Biochemist: The target is ribosome maturation factor RimM from a Bacteroidales bacterium.

Target sequence: MRILKSYGTQGGVIVSTAYAPEDIKTSEPVFIYFDELPVPFFIEEFKPKGTSKAFLKLEDIDSLEAADEIVGKDLFFGNENSDDDEKLSGLEIYDYATKKLVGTVIDYVDIPSNPCLDVLLPNNETILIPCHEDLIKKIDNKKGSIYIDIPKGLV

Starting minibinder: SKSRRLFFIFSKVYKFFKRMPKKSYKSKYKIIMKASLKRLAKIDEKEIKGLSKKQRKFVLKVKNIILKILKKNQ

The two are predicted to dock like this:
Amino acid sequence: MRILKSYGTQGGVIVSTAYAPEDIKTSEPVFIYFDELPVPFFIEEFKPKGTSKAFLKLEDIDSLEAADEIVGKDLFFGNENSDDDEKLSGLEIYDYATKKLVGTVIDYVDIPSNPCLDVLLPNNETILIPCHEDLIKKIDNKKGSIYIDIPKGLV
Amino acid sequence: SKSRRLFFIFSKVYKFFKRMPKKSYKSKYKIIMKASLKRLAKIDEKEIKGLSKKQRKFVLKVKNIILKILKKNQ
Repeated sequence: MRILKSYGTQGGVIVSTAYAPEDIKTSEPVFIYFDELPVPFFIEEFKPKGTSKAFLKLEDIDSLEAADEIVGKDLFFGNENSDDDEKLSGLEIYDYATKKLVGTVIDYVDIPSNPCLDVLLPNNETILIPCHEDLIKKIDNKKGSIYIDIPKGLV
Repeated sequence: SKSRRLFFIFSKVYKFFKRMPKKSYKSKYKIIMKASLKRLAKIDEKEIKGLSKKQRKFVLKVKNIILKILKKNQ
């Protein structure tokens, strides 16, 4: 995605992009290189302008002068080779003791000393299931399944 | 100036650390952020003397956070 020009006086820019709005996650950073350093920014607003351009507003780019400093630069998402969270998402969790399906992983939560999986249950509720390496009993990558020794009473 | 640019970059990196879980840095963004963190960890205090006392204290605070992260990732 490339910044083509400033737009307005409040820090907005026009970018060249084929991304749809649903491909943009405002909770995740984008990166712009300054002096060969990738610098993280968060998106406030993204609005398509036809098929190949969009309006983009970045946090803390709030003036025409600041917008002009980034014209001609590329934006990067920076997540192409890091997939630990994505690898776990979509896995089906089974209780190792009962062999029953519990639910589907929707996120990994790195609680200090207590890593957990955020799991979507069949009733659309979510719970955190501890996933220390000691608790993971089996992983079947072909089926996309993980068997965890789940604490009694948690599910 | 270079000092102002360094302060801006440190501010953006600090905001990233405040908003992103530590795991996301270790897994999702570790490659791209590692280059910035390694370079920012090497800044000389002489490079930030053009900043106010408060701004220099902030930059050094963030540098210390970066150093701790780089040590834990080894």

Structural biologist: All structures and binding outcomes here are computed predictions, not measurements.

Biochemist: Is binding gained or reduced with F16H?

Structural biologist: Greatly reduced, the prediction says. Phe16, on the binder's first helix, rests against target Pro29 and Pro40. With histidine, the binder cannot be placed reliably, which suggests that a smaller, more polar ring is a poor partner for these nonpolar prolines.

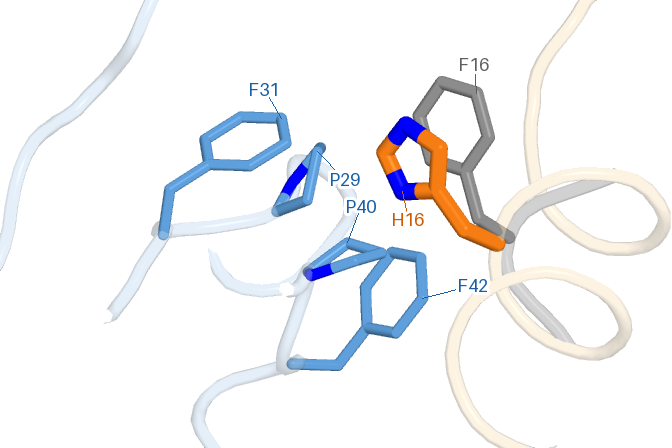
F16H overlaid on the earlier pose, with the old side chain gray, the new one orange, and target Pro29, Phe31, Pro40 and Phe42 blue. The close-ups each come from a single predicted structure, whose polar contacts are dashed; the text goes by what most predictions agree on, which may be fewer bonds.

Biochemist: Tell me whether F16H together with S36G improves affinity.

Structural biologist: No, predicted affinity drops sharply, and no dependable pose emerges. Ser36, on the binder's second helix, touches target Pro38 and hydrogen-bonds to its backbone. Glycine removes the hydroxyl and tends to loosen helices, but F16H alone could account for the loss.

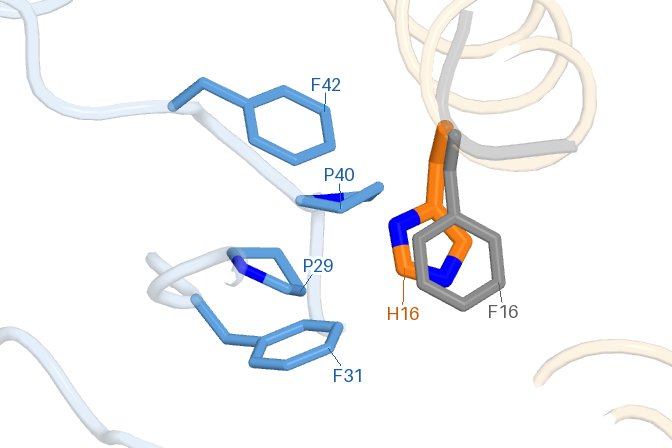
F16H overlaid on the earlier pose, beside target Pro29, Phe31, Pro40 and Phe42.

Biochemist: Characterise the effect of K12A with K23R.

Structural biologist: Very unfavourable: modelled binding suffers, and the placement becomes uncertain. Binder Lys12, on the first helix, lies against target Val39 and Phe41 and forms a salt bridge with Asp60. Alanine has neither that reach nor that charge. Binder Lys23, beside target Tyr108, stays positive as arginine, so I suspect K12A, though this round doesn't separate them.

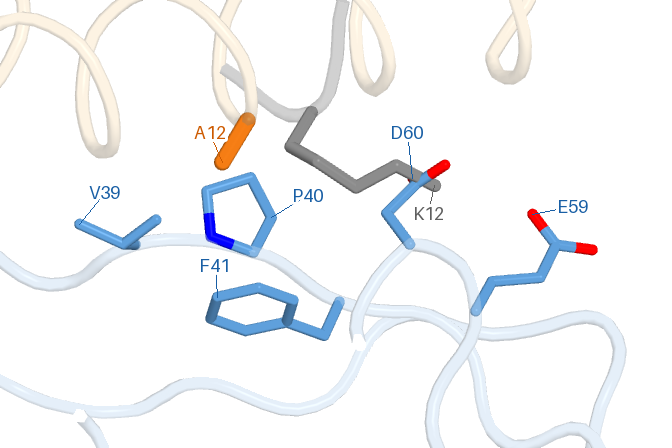
K12A among target Val39, Pro40, Phe41, Glu59 and Asp60.

Biochemist: Does the variant with S27Y and S36T retain less affinity than the starting design?

Structural biologist: No, it is predicted to hold more, and it becomes the working design. On the binder's second helix, Ser27 contacts target Ser82 and Asp84, whereas Tyr27 finds no lasting partner. Binder Thr36 preserves the hydrogen bond to the backbone of target Pro38. The binder also shifts, and its Ile32 leaves that proline. These contacts don't explain the gain.

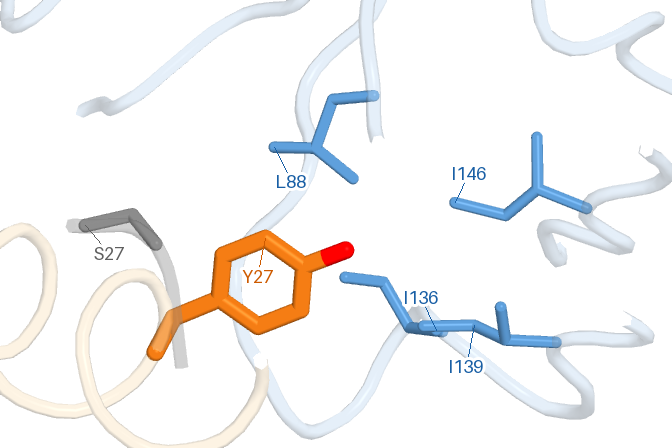
S27Y with target Leu88, Ile136, Ile139 and Ile146, the old binder overlaid on the new pose.

Biochemist: Would the working design bind better or worse after K15Y and S24R?

Structural biologist: Much worse, apparently, with no convincing complex predicted. Binder Lys15, on the first helix, pairs with target Asp60, while binder Ser24 has no regular contact. Losing the salt bridge to an uncharged tyrosine is a plausible cause, but the new arginine may contribute.

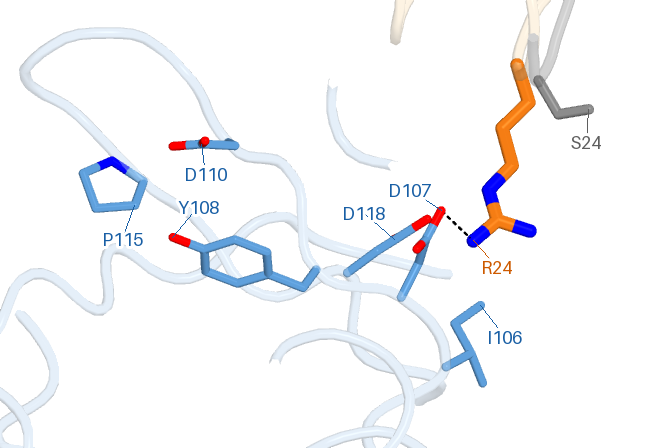
S24R with target Ile106, Asp107, Tyr108, Asp110, Pro115 and Asp118.

Biochemist: Were the binder to carry I31N and I32V, how would it fare?

Structural biologist: Better than the working design, by prediction, so both are carried forward. On the binder's second helix, position 31 has no stable contact before or after. Binder Ile32 touches target Phe31 and Gly78, and Val32 adds Pro38 and Phe76 as the pose adjusts. Binder Lys15 also gains target Phe42, while binder Met33 leaves target Pro40. The smaller valine may settle more closely into this hydrophobic patch, though its effect isn't isolated.

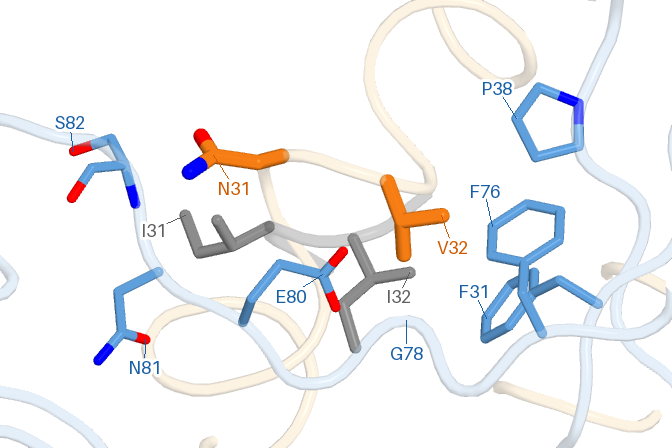
I32V and I31N with target Phe31, Pro38, Phe76, Gly78 and Asn81.

Biochemist: Is binding gained or reduced with F16I and Y29D?

Structural biologist: Heavily reduced in the prediction, which leaves the pose unresolved. Binder Phe16 covers target Pro29 and Pro40. From the second helix, binder Tyr29 hydrogen-bonds to target Glu28 and sits against Pro29, Phe31 and Gly78. The substitutions remove two aromatic rings, and the aspartate might also repel that glutamate. Either could be responsible.

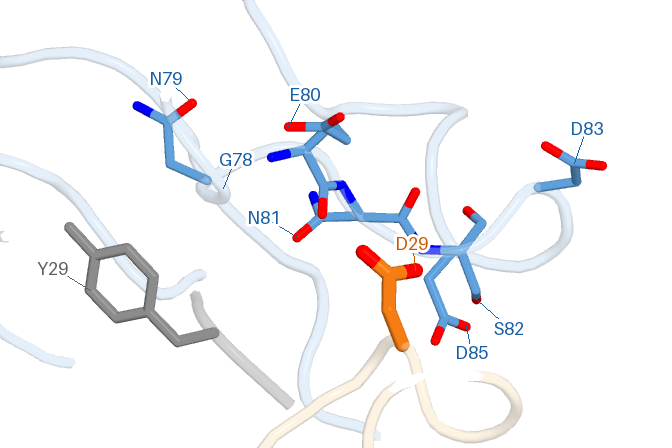
Y29D overlaid on the earlier pose, with target Gly78, Asn79, Glu80 and Asn81.

Biochemist: Can you tell me whether R19E improves affinity?

Structural biologist: No, computed affinity falls steeply. Arg19, on the binder's first helix, leans on target Phe42 and forms a salt bridge with Glu59. With glutamate there is no trustworthy pose, probably because reversing the charge turns attraction to this acidic patch into repulsion.

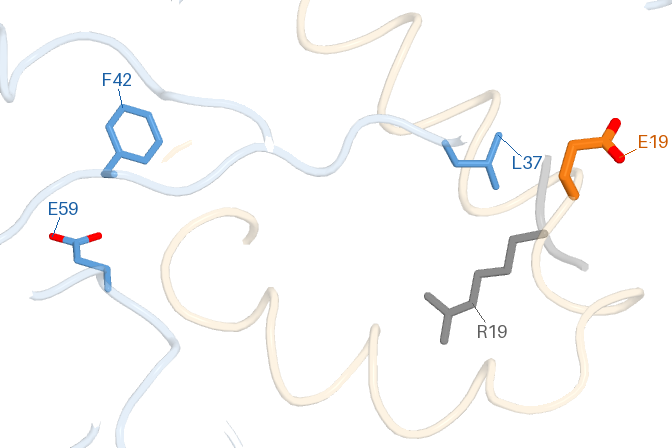
R19E with target Leu37, Phe42 and Glu59.

Biochemist: Characterise the effect of K23R with A35I.

Structural biologist: Neutral: predicted binding is essentially unaltered, so neither is kept. Both sit on the binder's second helix. Position 23 has no persistent partner with either side chain. Binder Ala35 grazes target Leu37, and Ile35 only brushes that leucine and target Ile111. Binder Thr36 gains contact with the same leucine, seemingly too little to matter.

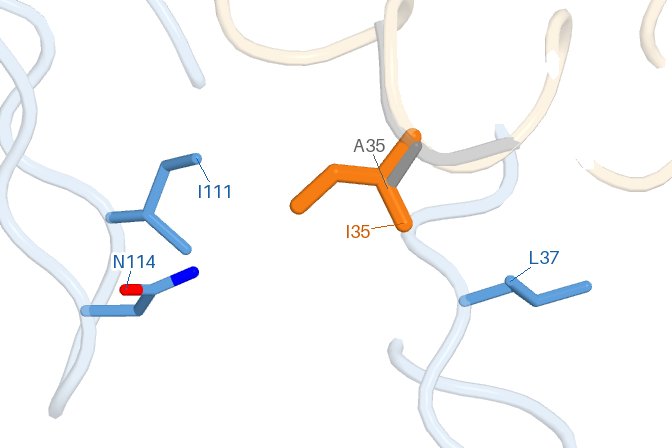
A35I with target Leu37, Ile111 and Asn114, the old binder overlaid on the new pose.

Biochemist: Does the variant with F16M and A35L retain less affinity than the working design?

Structural biologist: Yes, it is expected to retain less. Binder Met16 still meets target Pro29 and Pro40, and binder Leu35 now presses against target Leu37. The pose moves, bringing binder Lys12, Asn31 and Met33 against target Asp60, Asp83 and Pro40, respectively. Those additions don't explain a loss. Perhaps flexible methionine fits the prolines less well than a flat ring, although the leucine could share the blame.

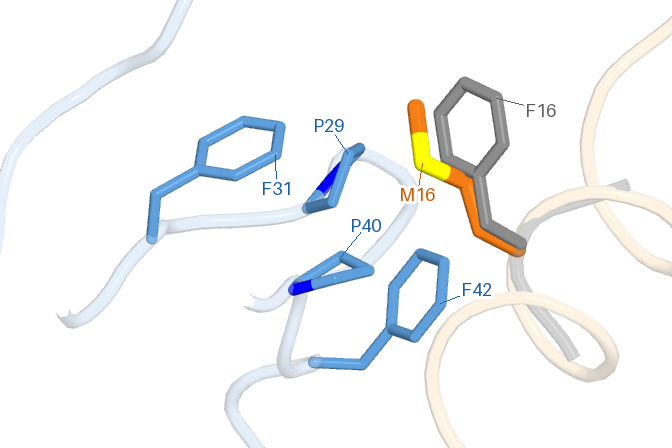
F16M with target Pro29, Phe31, Pro40 and Phe42, the old binder overlaid on the new pose.

Biochemist: Would the binder bind better or worse after K12Y and F16Y?

Structural biologist: Far worse, according to the prediction, with no settled placement. Binder Lys12 contacts target Val39 and Phe41 and pairs with Asp60; tyrosine adds bulk and removes the charge. Binder Tyr16 keeps a ring but could push a hydroxyl into the nonpolar area around target Pro29 and Pro40. The two effects can't be separated here.

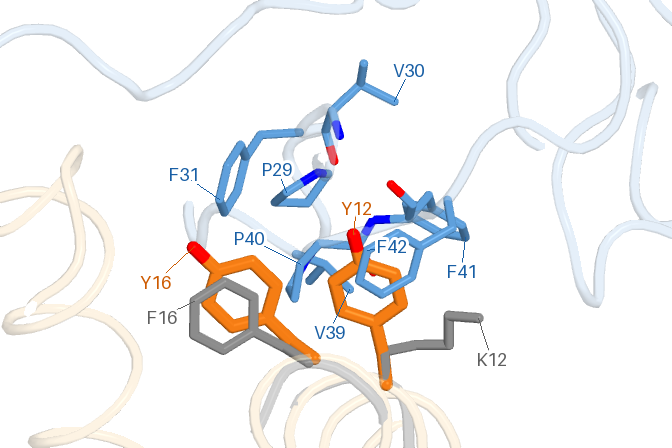
K12Y and F16Y overlaid on the earlier pose, with target Pro29, Val39, Pro40 and Phe41.

Biochemist: Were the binder to carry K23R alone, how would it fare?

Structural biologist: Its predicted binding is on par with the working design, which stays as it is. Neither lysine nor arginine holds on to the target here. That supports K12A as the cause of the loss in the third round, although the binder has changed since then.

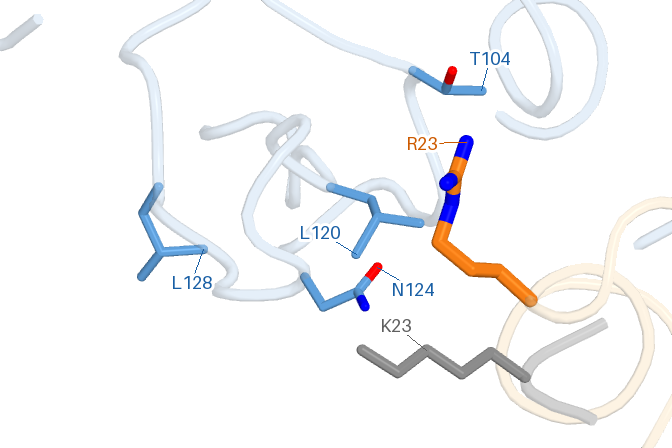
K23R with target Thr104, Leu120, Asn124 and Leu128.

Biochemist: Is binding gained or reduced with I9L and K15E?

Structural biologist: Predicted binding is severely reduced. Binder Lys15 touches target Phe42 and bridges to Glu59 and Asp60. In the altered pose, binder Glu15 instead lies against target Leu37, near the similarly negative Asp118. On the same helix, binder position 9 trades target Val39 for Pro40, which binder Met33 also regains. The charge reversal looks the likelier cause, echoing R19E.

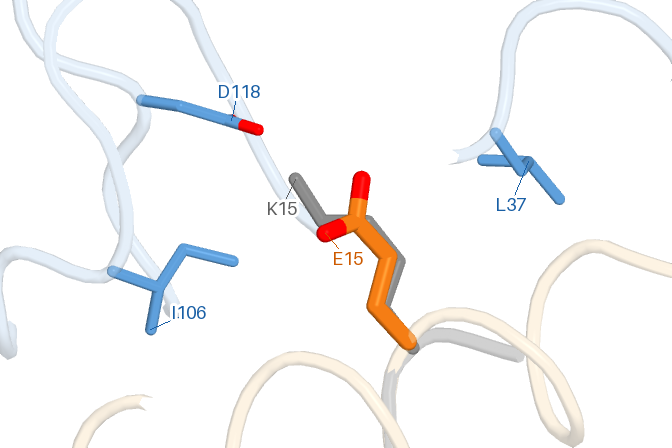
K15E with target Leu37, Ile106 and Asp118, the old binder overlaid on the new pose.

Biochemist: Tell me whether I9W with R39N improves affinity.

Structural biologist: No, modelled affinity drops a long way. Binder Trp9 keeps target Val39 and adds Pro40. On the second helix, binder Arg39 rests on target Leu37, whereas Asn39 hydrogen-bonds to target Asp60. As the binder moves, its Phe8, Lys15 and Lys28 lose target Phe34, Phe42 and Glu28, respectively. The bulky tryptophan may dislodge it, or the short asparagine may fail to anchor it.

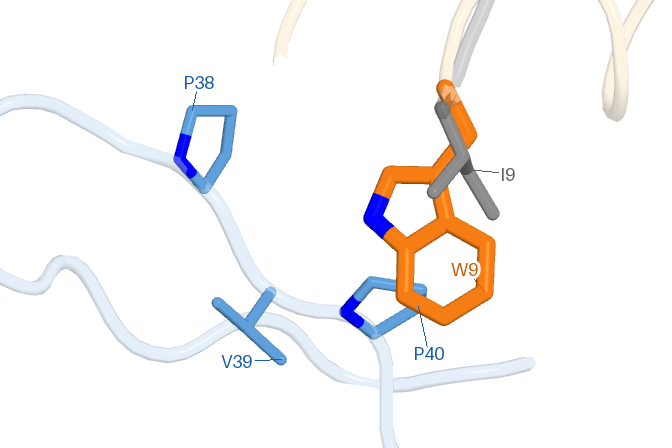
I9W with target Pro38, Val39 and Pro40, the old binder overlaid on the new pose.

Biochemist: Characterise the effect of K28M with N31R.

Structural biologist: Unfavourable: computed binding suffers. Lys28, on the binder's second helix, forms a salt bridge with target Glu28, while methionine merely skims target Asn79. Binder Arg31 makes only glancing contact with target Asn81 and Ser82. A shift returns binder Met33 to target Pro40, but that probably doesn't repay the lost charge pair.

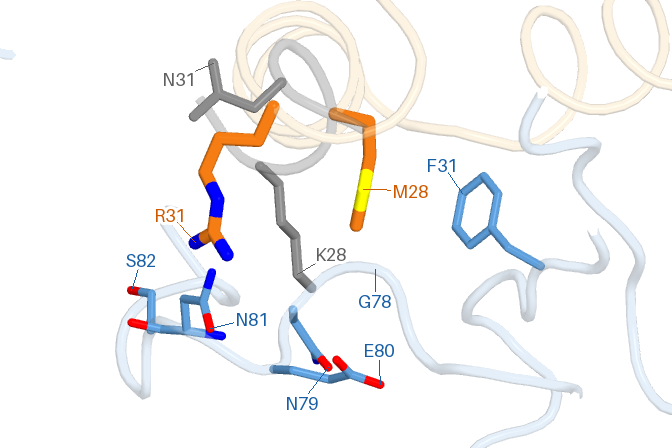
K28M and N31R with target Phe31, Asn79, Asn81 and Ser82, the old binder overlaid on the new pose.

Biochemist: Does the K12Q variant retain less affinity than the working design?

Structural biologist: No, it is predicted to hold more, and the substitution is kept. Binder Gln12 gives up lysine's salt bridge with target Asp60 but lies against that residue, maintains the contacts with Val39 and Phe41, and adds a hydrogen bond to the backbone of Pro40. Reach and hydrogen bonding seem to matter more here than positive charge.

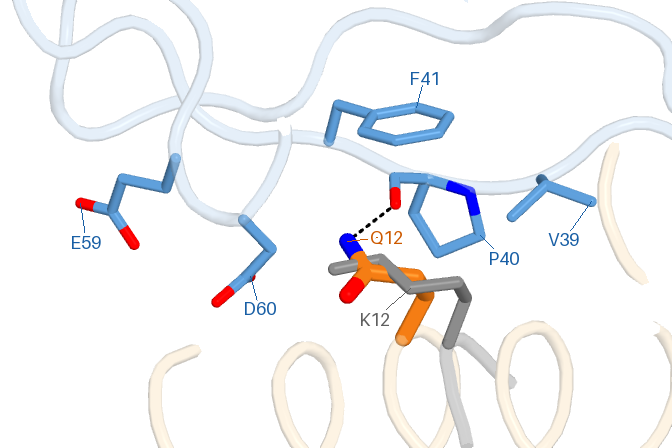
K12Q among target Val39, Pro40, Phe41, Glu59 and Asp60.

Biochemist: Which design is best overall?

Structural biologist: The one carrying K12Q, S27Y, I31N, I32V and S36T, which is predicted to bind far better than the start.

Final sequence: SKSRRLFFIFSQVYKFFKRMPKKSYKYKYKNVMKATLKRLAKIDEKEIKGLSKKQRKFVLKVKNIILKILKKNQ

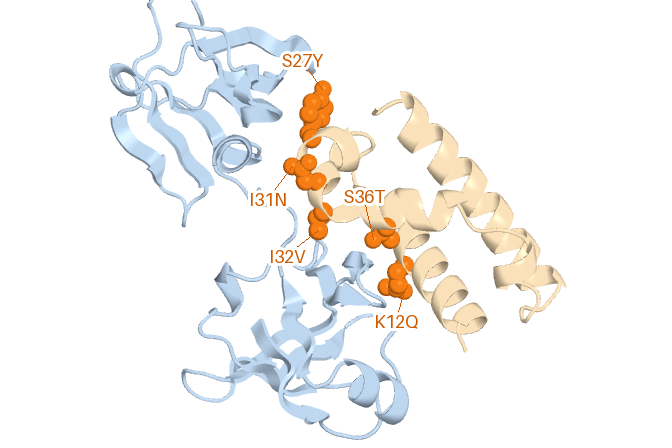
The final complex, with the target pale blue, the binder pale orange and the side chains that differ from the start as orange spheres.

Biochemist: What does this target want from a binder?

Structural biologist: The predictions favour a nonpolar centre bordered by positive charges. Centrally, binder Phe16, Tyr29 and Val32 cover target Pro29, Phe31, Pro38, Pro40 and Phe76. Every variant replacing Phe16 fares worse, though only histidine is tried alone, and a compact hydrophobic residue appears to suit position 32. Binder Phe8, Ile9, Met20 and Met33 extend that surface, and Arg39 covers target Leu37.

Around it, binder Arg5, Lys15, Arg19 and Lys28 meet the target's acidic Glu28, Asp35, Glu59 and Asp60. Binder Gln12 and Thr36 supply hydrogen bonds to the target's backbone.

The predictions argue against an acidic residue at binder position 19. Less certainly, since the substitutions come in pairs, they discourage removing the charge at 15 or 28, alanine or tyrosine at 12, aspartate at 29, and tryptophan at 9 with asparagine at 39. The substitutions tried at 23 and 35 offer no predicted gain.